The target is an outer membrane beta-barrel protein from Flavobacterium. The site is a largely hydrophobic face formed by several of its strands, bordered by lysine-bearing loops, and the starting design was a 69-residue minibinder with three helices.

Target sequence: MKTIKIFFIITILFTLSANSQITKENWMVGGSANFNNSNSVNSNGNITGSGNGVQIYPNIGYFVYDKFAVGVSAGFSYGKPSSTPSNTSFGLSPFVRYYFLKPDKLINVLAEASYGYNISKVQGNSNTFDSRGYKIKAGPVLYFNSSVGLELTLNYNSSNSDGNTYNYFQAGFGFQIHLKK

Starting binder sequence: GESALQKLIELFAQIMANGGNVTKEQVIQLLSAFLEMLEEILDDDDDDDDEEDARALIKIIKSIIKSMQ

The two are predicted to dock like this:
Amino acid sequence: MKTIKIFFIITILFTLSANSQITKENWMVGGSANFNNSNSVNSNGNITGSGNGVQIYPNIGYFVYDKFAVGVSAGFSYGKPSSTPSNTSFGLSPFVRYYFLKPDKLINVLAEASYGYNISKVQGNSNTFDSRGYKIKAGPVLYFNSSVGLELTLNYNSSNSDGNTYNYFQAGFGFQIHLKK
Amino acid sequence: GESALQKLIELFAQIMANGGNVTKEQVIQLLSAFLEMLEEILDDDDDDDDEEDARALIKIIKSIIKSMQ
């Protein structure tokens, strides 16, 4: 009887340690990065524009309930269209995030919604430009251990700048380090 | 179980090799692989609590795929 209780308690403790990543009051710190090099083409297949860019998104989050986190992401972007001046941007994006499976899964599923406000500057232009929009992303998270998860997400972006709206899908890659309270 | 996750990882690697931009066809492929992965996880899982949330997500993803076709 006592040996069985001790084994059960040890098993529970191991399980709790294994699934502490997304439990209430834990913090998460992580980030993502995206690259793009693309050409704009018209319906005839002619290139109308091209560009390269990099975006880096550090974030911090807090689990207000099991499987549910709120947080903020900062964004930093640099883009260089081939025939126009470079641009840089900085933004802040509050987010909410939900994990759909139990905390002890090695493969989990997340969805995140965020709203961002960004300020951009084009080299050689004295004005700043702002944009705002939302992102909805979802995908698997692969846990290597009780603290570190790798995320692969499909992102839907809707951004508005100066009255123009841009909607697009993007593949995202990121990681989160979970800090047990 | 692993084949759906492998498909998803392979699609992701192809997209990232091409600069991270996705075509409409690649979005459908990613969503379809994600559905397959979710269904495999639910088939192996005996816990009904996970099932309700994940099945709602499956319905949403199926609706999105249909709307894109």
């Amino acid at each position: 009887m006592k040996t069985i209780k001790i084994f059960f308690i040890i098993t529970i403790l191991f399980t709790l340690s294994a699934n502490s990543q997304i439990t209430k009051e834990n913090w998460m710190v992580g980030g993502s990065a995206n690259f793009n090099n693309s050409n704009s083409v018209n319906s005839n297949g002619n290139i109308t524009g091209s560009g390269n860019g990099v975006q880096i998104y550090p974030n911090i989050g807090y689990f207000v309930y099991d499987k549910f986190a709120v947080g903020v992401s900062a964004g930093f972007s640099y883009g260089k269209p081939s025939s126009t001046p470079s641009n840089t941007s900085f933004g802040l994006s509050p987010f909410v995030r939900y994990y759909f499976l139990k905390p002890d899964k090695l493969i989990n599923v997340l969805a995140e919604a965020s709203y961002g406000y960004n300020i951009s500057k084009v080299q050689g232009n004295s004005n700043t430009f702002d944009s705002r929009g939302y992102k909805i992303k979802a995908g698997p998270v692969l846990y290597f251990n009780s603290s570190v998860g790798l995320e692969l997400t499909l992102n839907y972006n809707s951004s508005n700048s100066d009255g123009n709206t841009y909607n697009y899908f993007q593949a995202g890659f990121g990681f989160q380090i979970h800090l047990k309270k | 179980g692993e084949s759906a996750l492998q498909k998803l990882i392979e699609l992701f690697a192809q997209i990232m090799a091409n600069g991270g931009n996705v075509t409409k066809e690649q979005v459908i492929q990613l969503l379809s692989a994600f559905l397959e992965m979710l269904e495999e996880i639910l088939d192996d899982d005996d816990d009904d609590d996970d099932e309700e949330d994940a099945r709602a997500l499956i319905k949403i993803i199926k609706s999105i795929i249909k709307s894109m076709q």

All structures and outcomes here were computed rather than measured, with each effect judged by comparing predicted interfaces. Each variant carried one edit to the current lead, the best design up to that point.

The first variant was Phe34Leu, in the binder's second helix, where the phenylalanine lay against the target's Val109, Gly139 and Pro140. The modelled interface improved, and the variant became the current lead. Leucine kept Val109 and Gly139 but gave up Pro140, while the binder's Met37 reached the target's Ile107. A smaller hydrophobic side chain may have let the helix settle more comfortably on the strands.

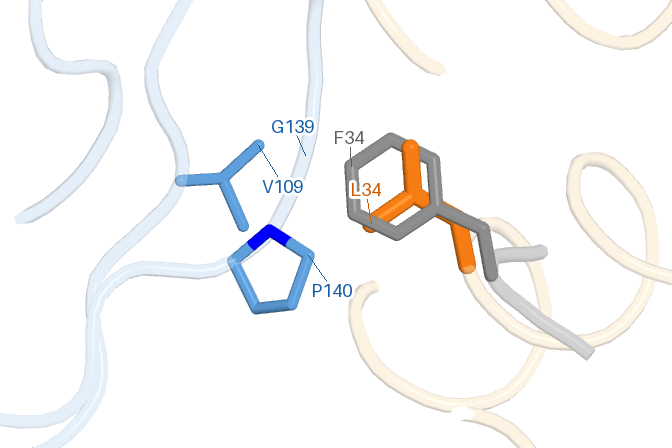
Phe34Leu beside Val109, Gly139 and Pro140, with the old side chain in gray, the new one in orange and target residues in blue. The close-ups each come from a single predicted structure, whose polar contacts are dashed; the text goes by what most predictions agree on, which may be fewer bonds.

Leu8Tyr changed a first-helix residue that rested on the target's Pro140. This edit was predicted to stabilize the complex and was carried forward. Tyrosine retained Pro140, added packing against the target's Leu152 and formed a hydrogen bond to that residue's backbone. The binder's Phe12 gained contact with the target's Gly172, although the new Met37 contact disappeared. Tyrosine probably suited the position because its ring could cover hydrophobic surface while its hydroxyl reached a polar backbone group.

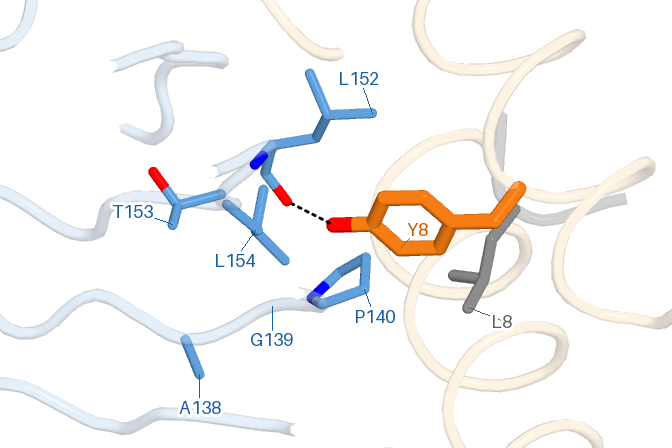
Leu8Tyr with the target's Ala138 to Pro140 and Leu152 to Leu154.

Next door, Ile9Met replaced an isoleucine that only grazed the target's Leu142 and Leu152. The modelled interaction was essentially unchanged, and the lead kept isoleucine. Methionine did settle against both leucines, so the added contact alone was not enough to bring a benefit.

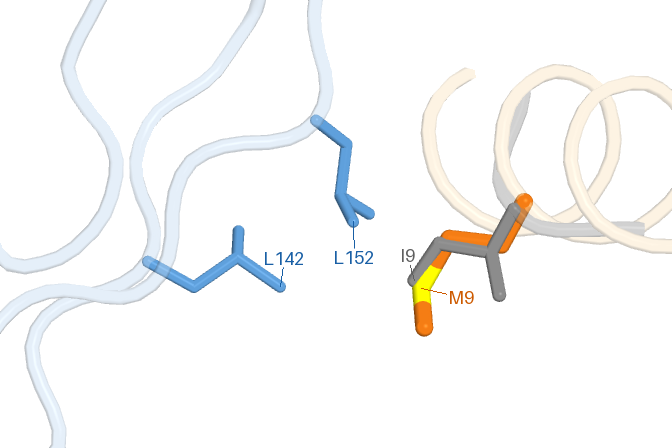
Ile9Met near the target's Leu142 and Leu152.

In the third helix, Leu57Val shortened a side chain that leaned on the target's Phe100. The modelled interface deteriorated, and the edit was dropped. Valine still touched Phe100, but it may have covered the ring less well, and its branching close to the backbone is generally less favorable in a helix.

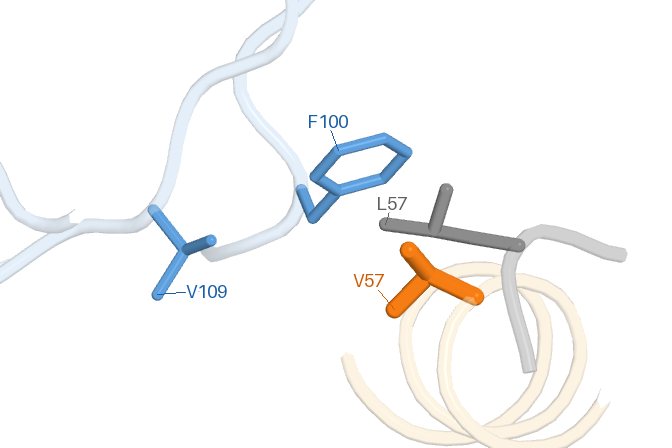
Leu57Val with the target's Phe100 and Val109.

Leu38Phe put an aromatic ring in the second helix, where leucine had contacted the target's Val109. The result was expected to be a weaker binder and was set aside. Phenylalanine reached Phe100 as well as Val109, but the binder's Met68 lost the target's Phe169. The bulkier ring may have shifted the helices enough to cost packing elsewhere.

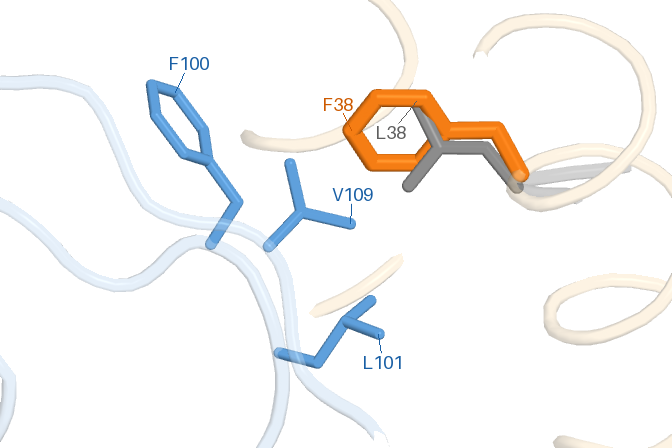
Leu38Phe among the target's Phe100, Leu101 and Val109.

Asp49Glu lengthened a residue in the binder's acidic loop that had no persistent contact with the target. The prediction hardly moved, so aspartate stayed. Glutamate found no lasting partner either, as might be expected when the charge is conserved at a position outside the interface.

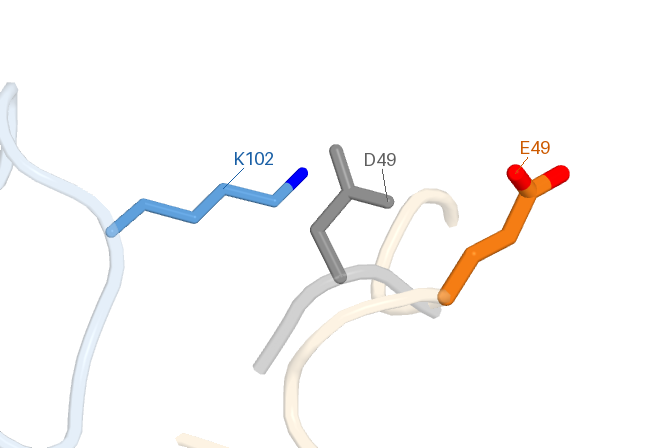
Asp49Glu and the target's Lys102.

Back in the second helix, Leu31Met altered a residue lying against the target's Leu154. The modelled interface was about as good as before, and the edit was not adopted. Methionine made the same contact, suggesting that either hydrophobic side chain could serve here.

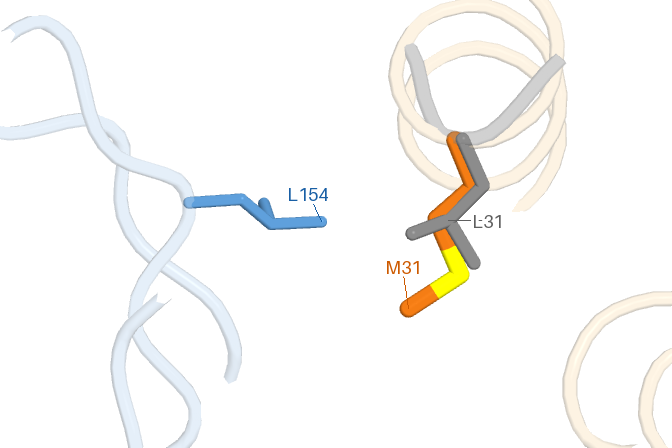
Leu31Met next to the target's Leu154.

One turn earlier in that helix, Val27Ala trimmed a side chain that touched the target's Leu154 and Phe169. The modelled interaction got stronger, making this variant the current lead. Alanine kept both partners with just a methyl group. The contacts did not explain the gain, but a close approach of helix to barrel, or alanine's preference for helices, could account for it.

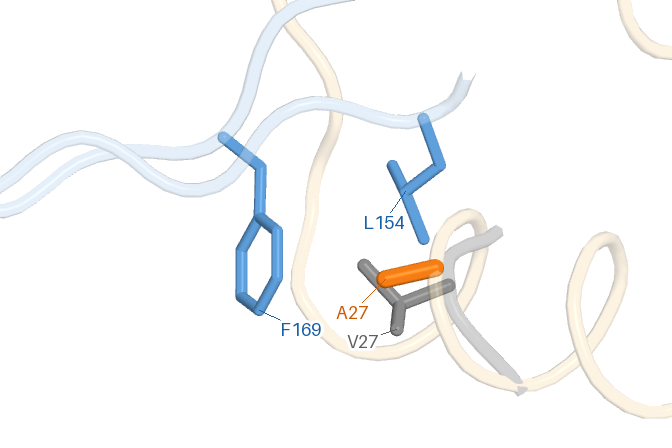
Val27Ala facing the target's Leu154 and Phe169.

Leu38Ile exchanged the leucine on the target's Val109 for its isomer. Predicted stability stayed much the same, and leucine was retained. Isoleucine still met Val109. Elsewhere, the binder's Ile41 picked up the target's Lys105 and Ile107, and its Asp45 formed a salt bridge with Lys102, while its Asn21 lost the target's Asn36. Taken with the phenylalanine variant, this suggested that position 38 accommodated a leucine-sized side chain more readily than a ring.

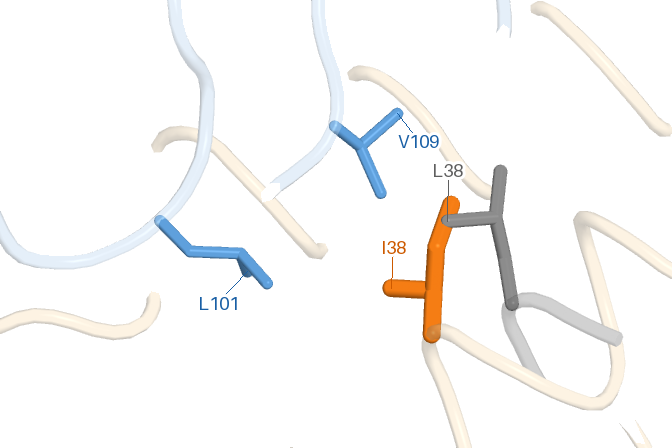
Leu38Ile with the target's Leu101 and Val109.

Val22Gln fell in the loop between the binder's first two helices, where valine nestled against the target's Leu154, Phe169, Gln170 and Ala171. It was predicted to destabilize the complex severely and was discarded. Glutamine kept Phe169 and Gln170 and hydrogen-bonded to the Gln170 backbone, but lost Leu154 and Ala171. The binder's Met16 and Asn21 also lost their packing on the target's Phe35 and Asn36, respectively, and the backbone hydrogen bond from binder Gly19 to target Asn37 disappeared. A longer, polar side chain probably fitted this hydrophobic spot poorly and displaced the loop.

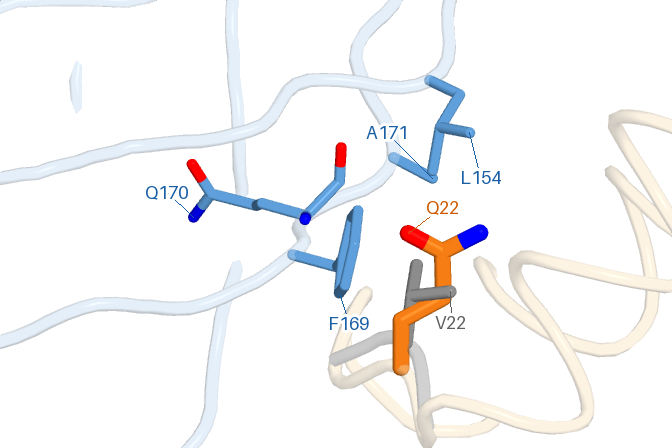
Val22Gln with the target's Leu154, Phe169, Gln170 and Ala171.

Leu30Lys introduced a charge in the second helix, at another leucine resting on the target's Leu154. The modelled interface deteriorated sharply, and the lead was left as it was. Lysine still touched Leu154 and made a hydrogen bond to the backbone of the target's Thr153, while the binder's Phe12 lost its contact with that threonine. The hydrogen bond was probably poor compensation for placing a charged group among hydrophobic residues.

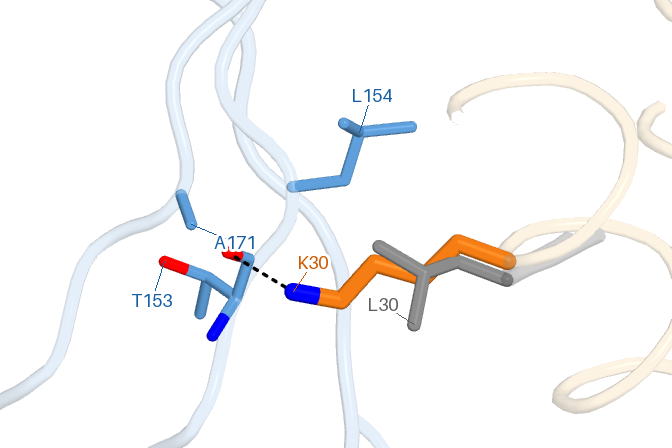
Leu30Lys near the target's Thr153, Leu154 and Ala171.

Ala27Ile enlarged the alanine facing the target's Leu154 and Phe169. The modelled interaction got weaker, so alanine remained. Isoleucine touched the same residues, but the binder's loop residues Gly19 and Asn21 lost their hydrogen bonds to the target's Asn37, and Asn21 came away from Asn36. Both valine and isoleucine had now fared worse than alanine, consistent with a tight space where branched bulk hindered the fit.

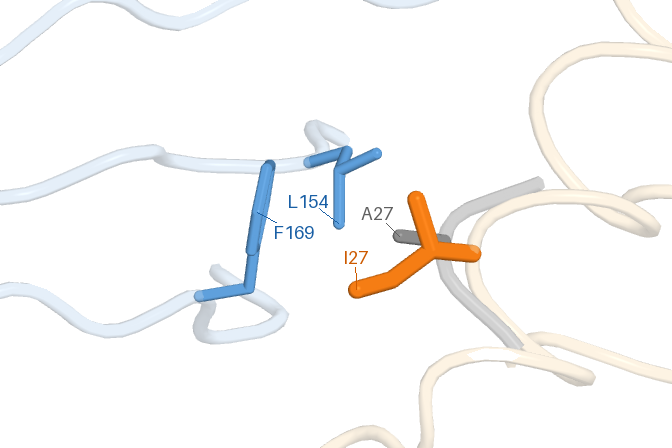
Ala27Ile facing the target's Leu154 and Phe169.

In the acidic loop, Asp47Glu extended a side chain that lay against the target's Lys102 and formed a salt bridge with it. The variant was expected to bind about as well as the current lead and was not kept. Glutamate only brushed Lys102, and the binder's Asn21 again lost the target's Asn36. Neither that contact nor this particular salt bridge appeared essential.

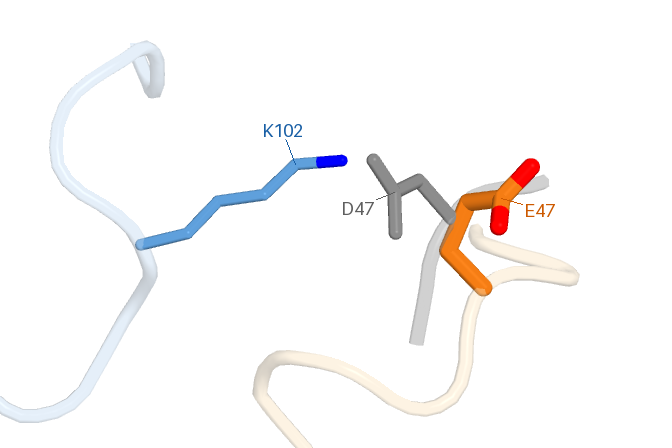
Asp47Glu beside the target's Lys102.

Leu57Met revisited the third-helix leucine on the target's Phe100. The modelled interface neither improved nor deteriorated appreciably, and leucine stayed. Methionine maintained the Phe100 contact. Its tolerance, where valine had done worse, suggested a need for sufficient reach or for a side chain comfortable in a helix.

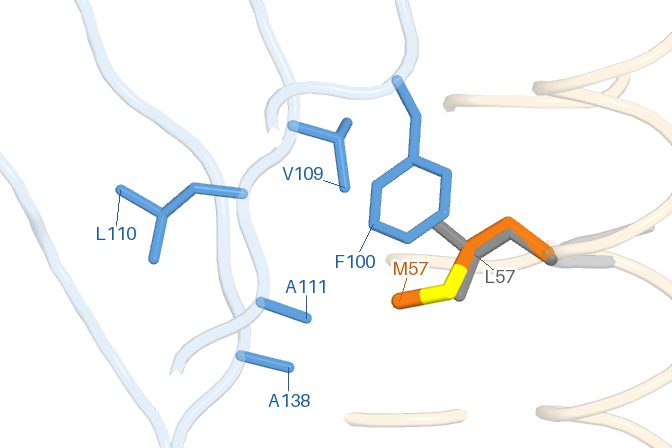
Leu57Met with the target's Phe100, Val109 to Ala111 and Ala138.

Val22Leu added a carbon to the loop valine that contacted the target's Leu154, Phe169, Gln170 and Ala171. This was predicted to destabilize the complex, and valine was kept. Leucine held on to all of those partners except Ala171, and the backbone bond between binder Gly19 and target Asn37 was lost. Glutamine had caused the same losses among others, so extra length likely disturbed the loop, with polarity perhaps explaining glutamine's larger penalty.

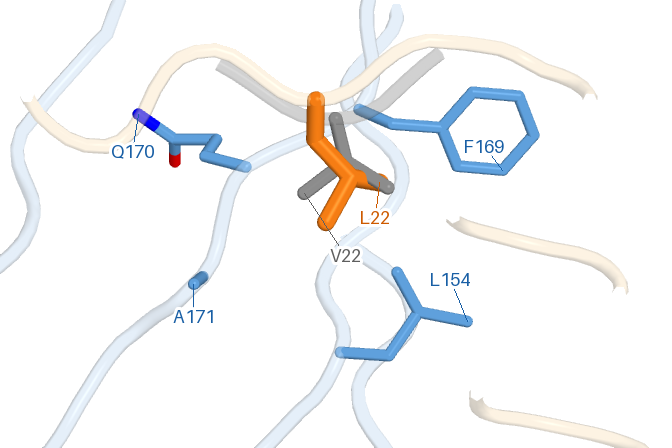
Val22Leu with the target's Leu154, Phe169, Gln170 and Ala171.

Ile41Val shortened a residue late in the second helix that touched the target's Leu101. The modelled interaction held steady, and the edit was not carried forward. Valine still reached Leu101, so the extra carbon seemed to contribute little.

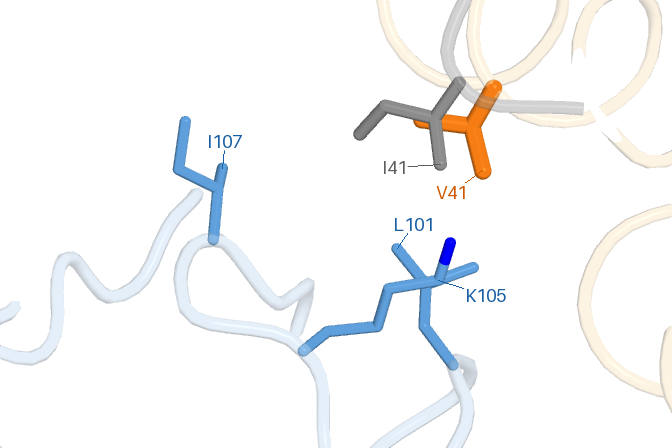
Ile41Val among the target's Leu101, Lys105 and Ile107.

The best design overall combined Phe34Leu, Leu8Tyr and Val27Ala. It was expected to be a much stronger binder than the starting design, and its interface was predicted with confidence.

Final binder sequence: GESALQKYIELFAQIMANGGNVTKEQAIQLLSALLEMLEEILDDDDDDDDEEDARALIKIIKSIIKSMQ

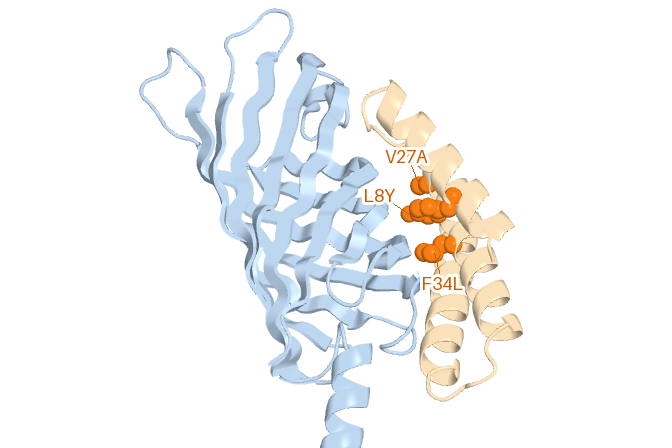
The final complex, with the target in pale blue, the binder in pale orange and the side chains that differ from the start as orange spheres.

For this target, the predictions favor closely fitted hydrophobic side chains across the strands. Around the target's Leu154 and Phe169, that means a compact valine at binder position 22, a small alanine at 27, leucine rather than lysine at 30, and leucine or methionine at 31. Near the target's Val109, they favor leucine over phenylalanine at binder positions 34 and 38, with isoleucine also tolerated at 38, while Phe100 is better served by leucine or methionine than by valine at 57. Tyrosine suits position 8, where it combines packing with a hydrogen bond to the target's Leu152 backbone.

The modelled interface also includes the binder's Phe12 and Met16 on the strands, backbone bonds from its Gly19 and Gly20 to the target's Asn37 and Ala171, and aspartates paired with the target's Lys67, Lys102 and Lys105. Of these binder residues only Asp47 was varied, and conservative edits there and at 9, 41 and 49 made little difference. The predictions argue against extra bulk at 22, 27 and 38, and most strongly against polar or charged replacements at 22 and 30, even when they offer a new hydrogen bond.